Variants of a minibinder against a bacterial DUF2802 domain-containing protein

The target was a bacterial DUF2802 domain-containing protein.

Target sequence: MIKGILKQRKKTGKIKEADRLLQLELSEIEELSSLLMSRVDTRVRALNEVEQRLDEKIEILENLLIKAENILQEPVSTLDYRYKEVVLLSRKGLKIEEIASLLDIPGGEVEFIINMNA

Starting binder sequence: SDELLERLADLLAEYVQTGDPEVLKEFNRAYREILDSPDVTEEEKEIARRLYKMAHQFYLAVRERERRRRQ

Here is the predicted structure of the unmutated complex.
């Protein structure tokens, strides 16, 4: 019966078409994977560069701090007063802007002092 | 991430150079952003805390520098 041969030939053609579509999908996946790997590699290298710059900046800051600490070995009595006053007023419930206005200290400095003592 | 930490370090360096309290305010804001971020690892937050402790010492140094310039 010829229908059996035609069905087998159709089945073989569908298998070949399915295989061709699968090979196209695998090729597209391989292309996308290569692009993603290239982007990942580029991002990893960029991140390494940022980390190296960060480490260098931290080292520079640490060296500057050592020099500054040598200067600070002399007494700094005036700074203790303002620092202590900000902390005291903050513990009494005054807001940053109120403390800044009362002590004539920039709000950024007041906020920094309060955060260090929280 | 590392870019947030680099910005934090840059703000600290700018504060050391200028003594500008607005830069210190930006530094504090950037620090809080890092600590509050769910995308920042604990190791990165430790680096931020290290920078913040350095900022306290630099603040004292900047204040002393300004005191000496007024004398």
């Amino acid at each position: 019966m010829i229908k059996g041969i035609l069905k087998q030939r159709k089945k073989t053609g569908k298998i070949k078409e399915a295989d061709r579509l699968l090979q196209l999908e695998l090729s597209e996946i391989e292309e996308l994977s290569s692009l993603l790997m290239s982007r990942v590699d580029t991002r990893v290298r960029a991140l390494n560069e940022v980390e190296q710059r960060l480490d260098e900046k931290i080292e520079i800051l640490e060296n500057l701090l050592i020099k500054a600490e040598n200067i600070l070995q002399e007494p700094v009595s005036t700074l203790d007063y303002r620092y202590k006053e900000v902390v005291l007023l903050s513990r009494k419930g005054l807001k940053i802007e109120e403390i800044a206005s009362l002590l004539d200290i920039p709000g950024g400095e007041v906020e920094f002092i309060i955060n260090m003592n929280a | 991430s590392d870019e947030l930490l680099e910005r934090l370090a840059d703000l600290l360096a700018e504060y050391v150079q200028t003594g500008d309290p607005e830069v210190l305010k930006e530094f504090n804001r950037a620090y809080r952003e890092i600590l509050d971020s769910p995308d920042v690892t604990e190791e990165e937050k430790e680096i931020a805390r290290r920078l913040y402790k350095m900022a306290h010492q630099f603040y004292l140094a900047v204040r002393e520098r300004e005191r000496r310039r007024r004398q």

Every structure here was predicted, and every binding outcome was inferred from those predictions rather than measured.

1. The first mutant carried Q57→E in binder helix 3 and was a poorer predicted binder than the starting design, our initial reference. The glutamine had rested against target L65, whereas the mutant could not be placed with confidence. A charge may have been unwelcome beside that leucine.

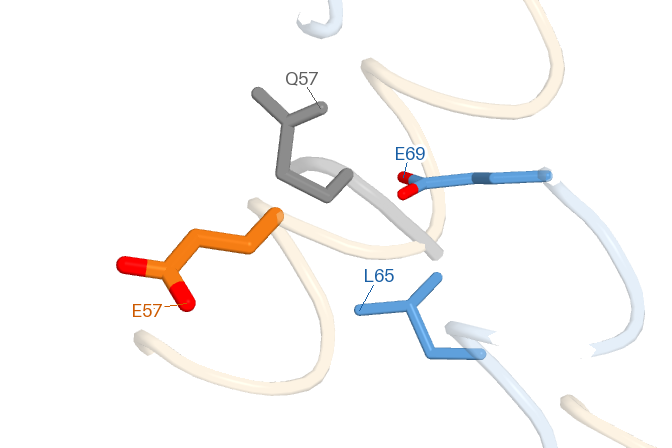
Q57→E near target L65 and E69, with the old side chain gray, the new one orange and target residues blue. The close-ups each come from a single predicted structure, whose polar contacts are dashed; the text goes by what most predictions agree on, which may be fewer bonds.

2. Combining D10→L in helix 1 with L60→F in helix 3 gave a large predicted loss. Binder D10 had formed a salt bridge with target K57, and L60 had only grazed target L72. No reliable pose emerged, and either the missing charge or the added bulk could have been responsible.

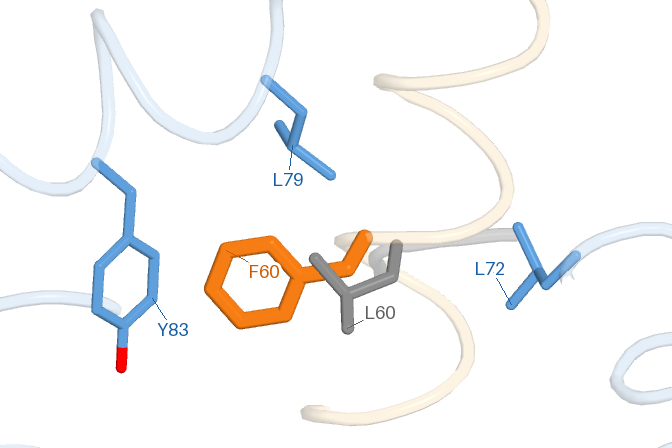
L60→F, overlaid on the reference pose, with target L72, L79 and Y83.

3. E6→Y, in helix 1, was predicted to weaken binding. The glutamate had made salt bridges with target R53 and K57, which a neutral tyrosine cannot do. That was a plausible cause, although the mutant's pose was uncertain.

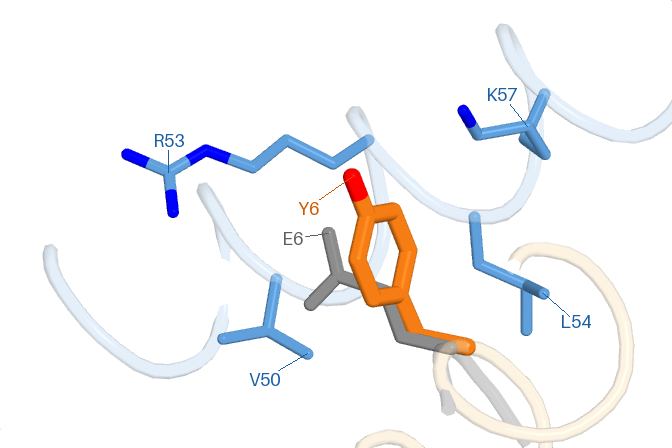
E6→Y with target V50, R53, L54 and K57.

4. Q57→P, in helix 3, brought a predicted gain and became the reference. Proline lay against target L65 just as glutamine had, so that contact alone did not explain the result. Elsewhere, binder A9 met target K57 while E6 lost its salt bridge to that lysine. Perhaps a compact, nonpolar side chain suited L65 better than glutamine or glutamate did.

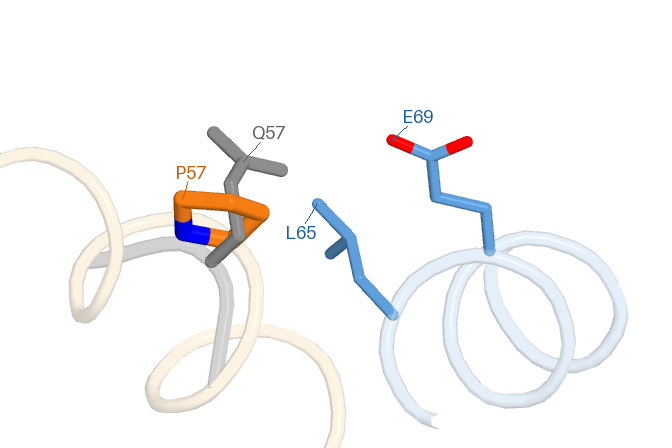
Q57→P beside target L65 and E69.

5. With L12→F in helix 1 and Y52→H in helix 3, the next mutant was far inferior by the score. Binder L12 had touched target L61, while Y52 had lain against target F112, N115 and M116 and hydrogen-bonded to N115. The new pose was unreliable, and the effects of the substitutions could not be separated.

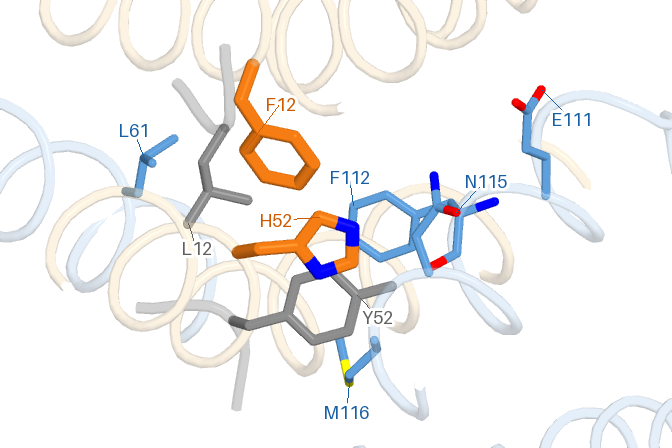
Y52→H and L12→F with target L61, E111, F112, N115 and M116.

6. L24→F, in helix 2, made a poorer predicted binder. Leucine had fitted against target G108, E109 and F112, and phenylalanine gave up E109. Binder N28 also exchanged its hydrogen bond to the target's G108 backbone for one to N115, suggesting that the ring disturbed a close fit.

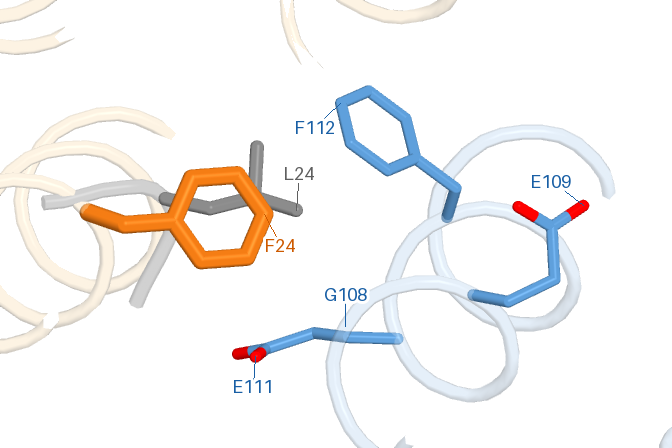
L24→F with target G108, E109, E111 and F112.

7. L60→Q, in helix 3, produced a predicted loss. In the reference, this leucine touched target L72 and L79. Glutamine found no stable partner, and the binder shifted, with its L5 leaving target L54 and its M54 leaving target L61. The leucine may have served as a hydrophobic anchor.

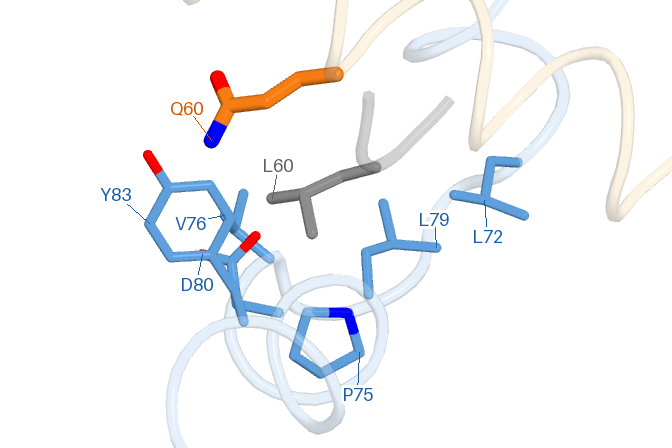
L60→Q with target L72, P75, V76, L79, D80 and Y83.

8. Together, A13→I in helix 1 and K25→A in helix 2 were predicted to strengthen binding greatly, and both entered the reference. Alanine 13 had scarcely reached target L61, but isoleucine settled against both K57 and L61, and binder E6 recovered its salt bridge to K57. Position 25 only skimmed target G108, before and after. Better filling at position 13 seemed the likelier explanation, though neither substitution was tested alone.

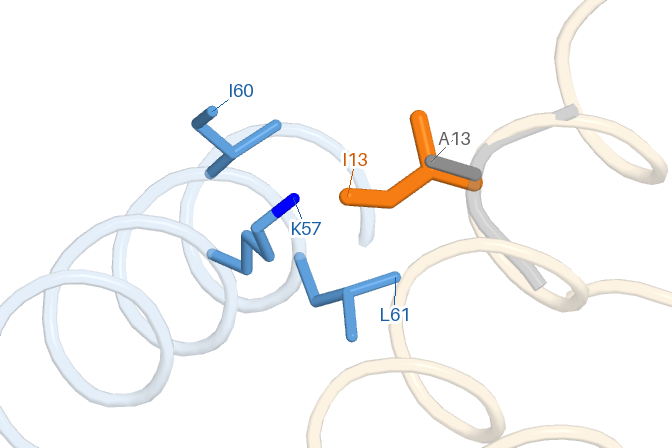
A13→I beside target K57, I60 and L61.

9. The mutant pairing V16→A in helix 1 with Y52→F in helix 3 was inferior by the score. Position 16 stayed in marginal contact with target L64. Phenylalanine preserved the packing against target F112, N115 and M116 but, lacking a hydroxyl, lost the hydrogen bond to N115. That bond may have mattered, as may the smaller side chain at 16.

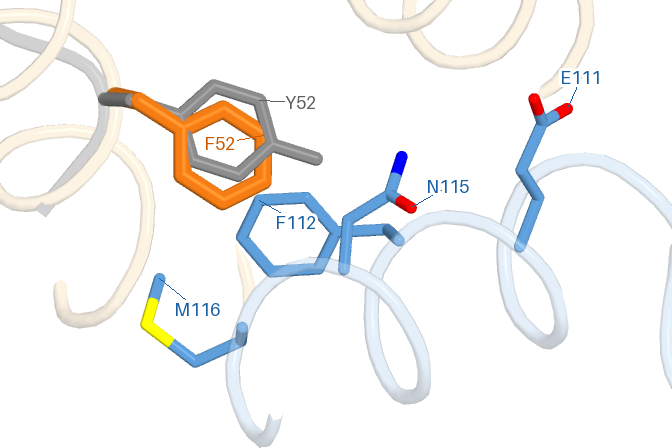
Y52→F with target E111, F112, N115 and M116.

10. F58→Y, in helix 3, was predicted to weaken binding. Phenylalanine had spanned target L61, L64, L65 and A68, whereas tyrosine kept only L61 and L65. A hydroxyl is costly to bury without a partner, and this hydrophobic patch probably accommodated it poorly.

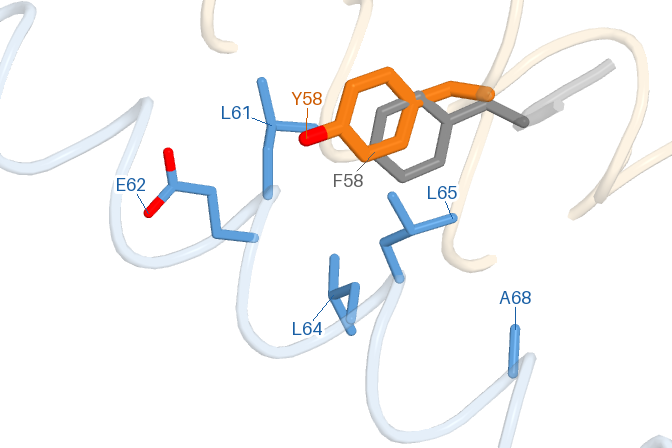
F58→Y with target L61, E62, L64, L65 and A68.

11. When H56→L accompanied F58→Y in helix 3, the result was a large predicted loss. Tyrosine again reached only target L61 and L65. Leucine 56 retained target M116 but lost the histidine's contact with F112 and its hydrogen bond to Y83. Since F58→Y alone had cost less, the histidine appeared to make its own contribution.

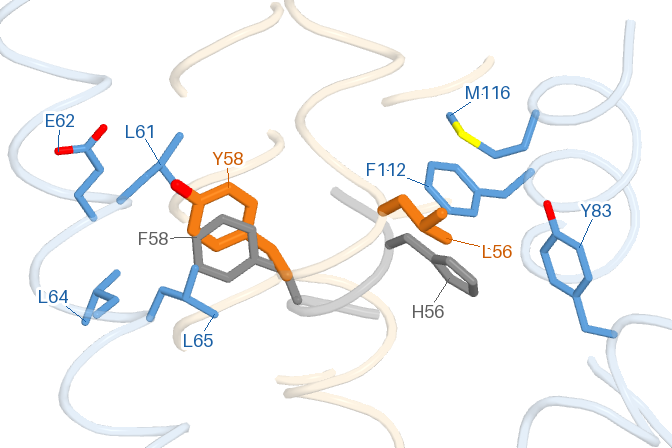
F58→Y and H56→L with target L61, E62, L64, L65, Y83, F112 and M116.

12. I13→E in helix 1, with L60→Q in helix 3, yielded a poorer predicted binder. The glutamate formed a salt bridge with target K57 but left L61, and binder E6 lost its own bridge to K57. Glutamine 60 kept target L72 and traded Y83 for L79. One salt bridge had apparently just replaced another at the expense of packing, though L60→Q had already been unfavorable alone.

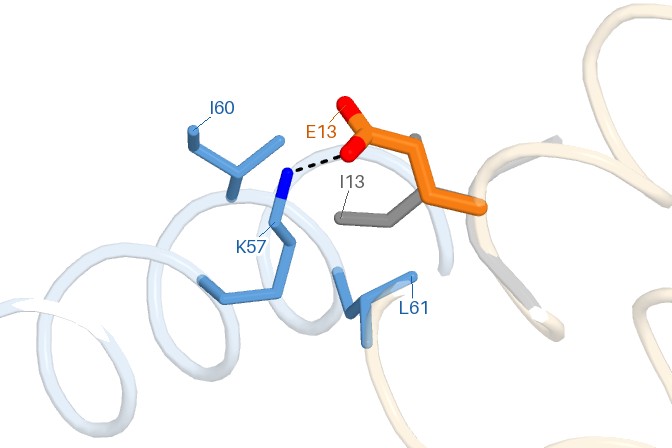
I13→E beside target K57, I60 and L61.

13. F58→L and R65→E, both in helix 3, made a better predicted binder, which took over as the reference. Leucine held target L64 and L65 while releasing L61 and A68. Glutamate 65 reached target I71, where arginine had made no lasting contact, and binder R63 gained a salt bridge with target E109. The helix may have seated more comfortably, but neither substitution could be credited separately.

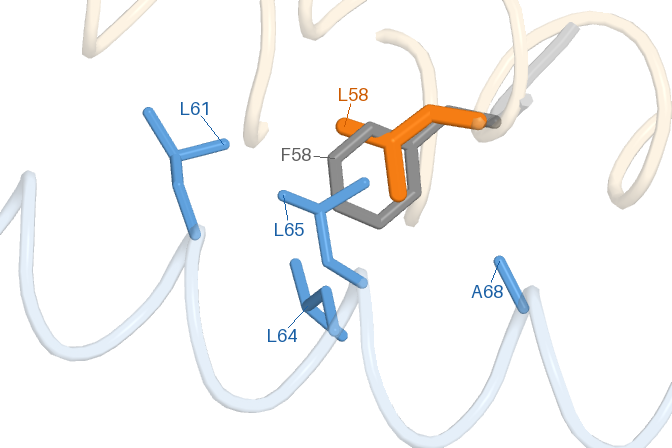
F58→L with target L61, L64, L65 and A68.

14. In helix 2, P21→V and A25→N together led to a predicted loss. Valine kept target P106 and added E109, and asparagine made fuller contact with target G108. However, binder L24 lost G108 and binder H56 lost target F112, so the new contacts may have displaced more useful ones.

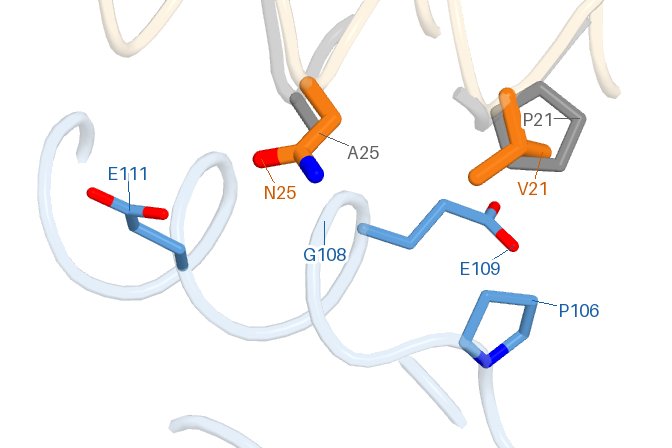
P21→V and A25→N with target P106, G108, E109 and E111.

15. F27→L, also in helix 2, left predicted binding about the same and was not retained. Leucine leaned on target F112, which phenylalanine had only brushed. Binder L24 and H56 lost their respective contacts with target G108 and F112, possibly offsetting any benefit.

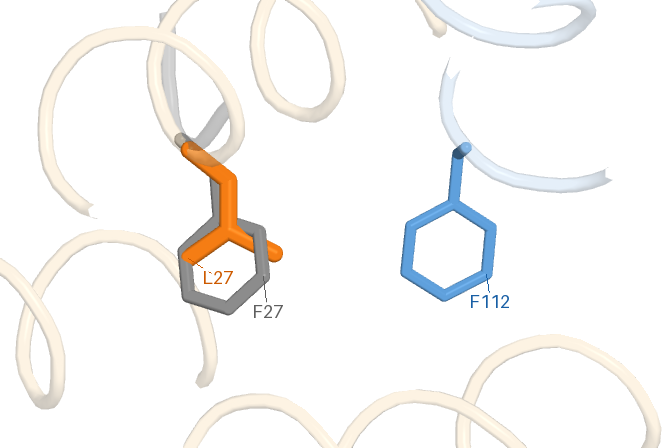
F27→L beside target F112.

16. E3→F, in helix 1, was roughly neutral by the score, so the reference stood. Both side chains touched target V50. Their very different chemistry suggested a tolerant position at the edge of the interface.

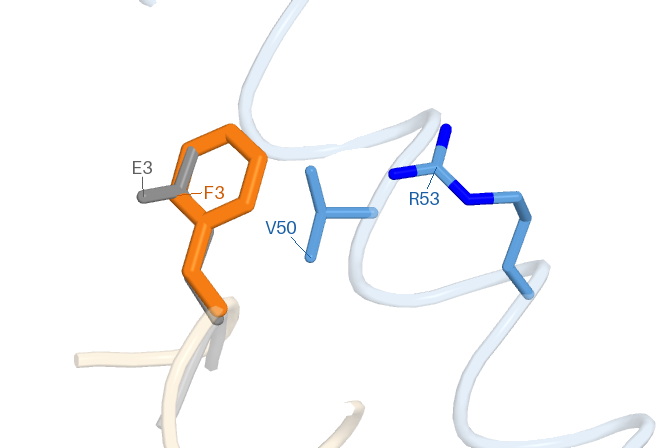
E3→F with target V50 and R53.

17. P57→Y, in helix 3, was predicted to weaken binding sharply. Tyrosine still touched target L65, but the hydrogen bonds from binder H56 to target Y83 and from binder N28 to the target's G108 backbone disappeared. The bulky ring may have unsettled the wider interface, consistent with a preference for a compact, nonpolar residue here.

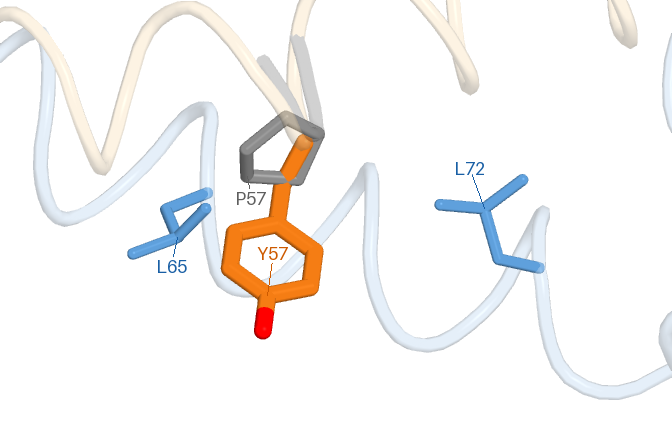
P57→Y with target L65 and L72.

18. L24→H, in helix 2, gave a much poorer predicted binder. Of the leucine's partners, target G108, E109 and F112, histidine kept only F112, and binder P21 left target P106. As with phenylalanine, a ring seemed to fit badly, and histidine's polarity may have added to the cost.

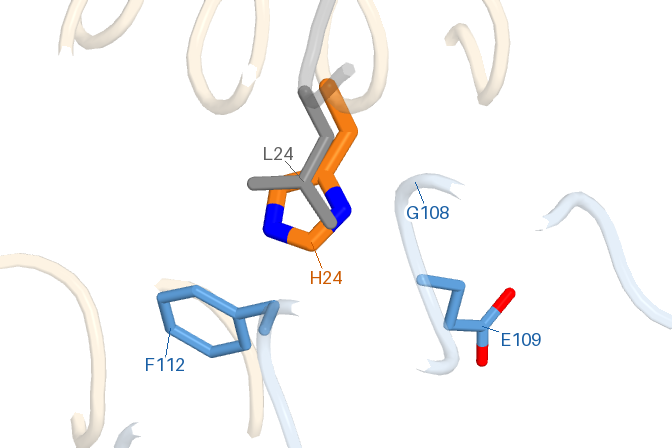
L24→H with target G108, E109 and F112.

19. I13→F, in helix 1, was far inferior by the score. Isoleucine had contacted target K57, I60 and L61, and phenylalanine exchanged K57 for L64. That modest change did not readily explain so large a loss, although the ring may have been too bulky for the site.

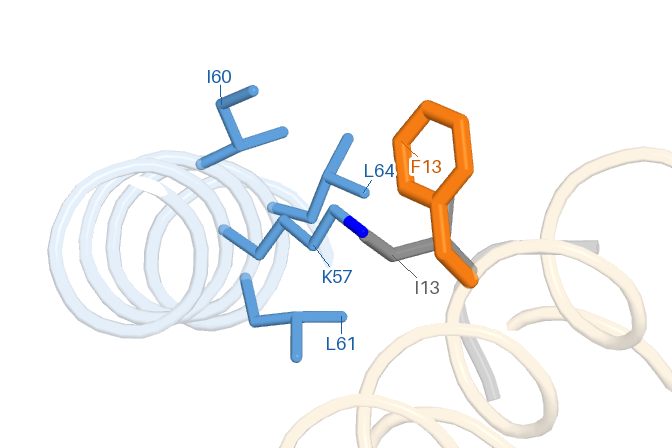
I13→F with target K57, I60, L61 and L64.

The best design overall was mutant 13, which carried A13→I, K25→A, Q57→P, F58→L and R65→E. It was a far better predicted binder than the starting design, and its interface was modelled with confidence.

Final binder sequence: SDELLERLADLLIEYVQTGDPEVLAEFNRAYREILDSPDVTEEEKEIARRLYKMAHPLYLAVREEERRRRQ

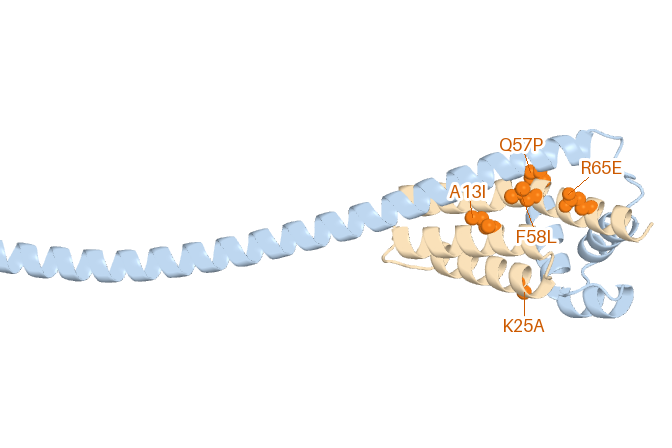
The whole final complex, with the target pale blue, the binder pale orange and the side chains that differ from the start as orange spheres.

Taken together, the predictions favored moderately sized nonpolar side chains along the target's leucine-rich helix. Binder I13 met target K57, I60 and L61, binder P57 and L58 shared target L65, and binder L60 lay against target L72 and Y83. The same preference held at binder L24, beside target G108, E109 and F112. Proline was the best residue tried at 57, but because it often disrupts helices, that result should not be generalized.

Around this packing, the predictions favored keeping matched polar groups: acidic E6 and D10 facing the target's basic R53 and K57 patch, H56 hydrogen-bonded to target Y83, and Y52 hydrogen-bonded to target N115. The support for D10 and Y52, like that for choosing L58 and E65, came only from paired substitutions.

The changes to avoid, by these predictions, were aromatic rings at binder positions 13, 24 and 57, loss of the acid at 6, and added polarity against the target's leucines, as with glutamate at 57, tyrosine at 58 or glutamine at 60.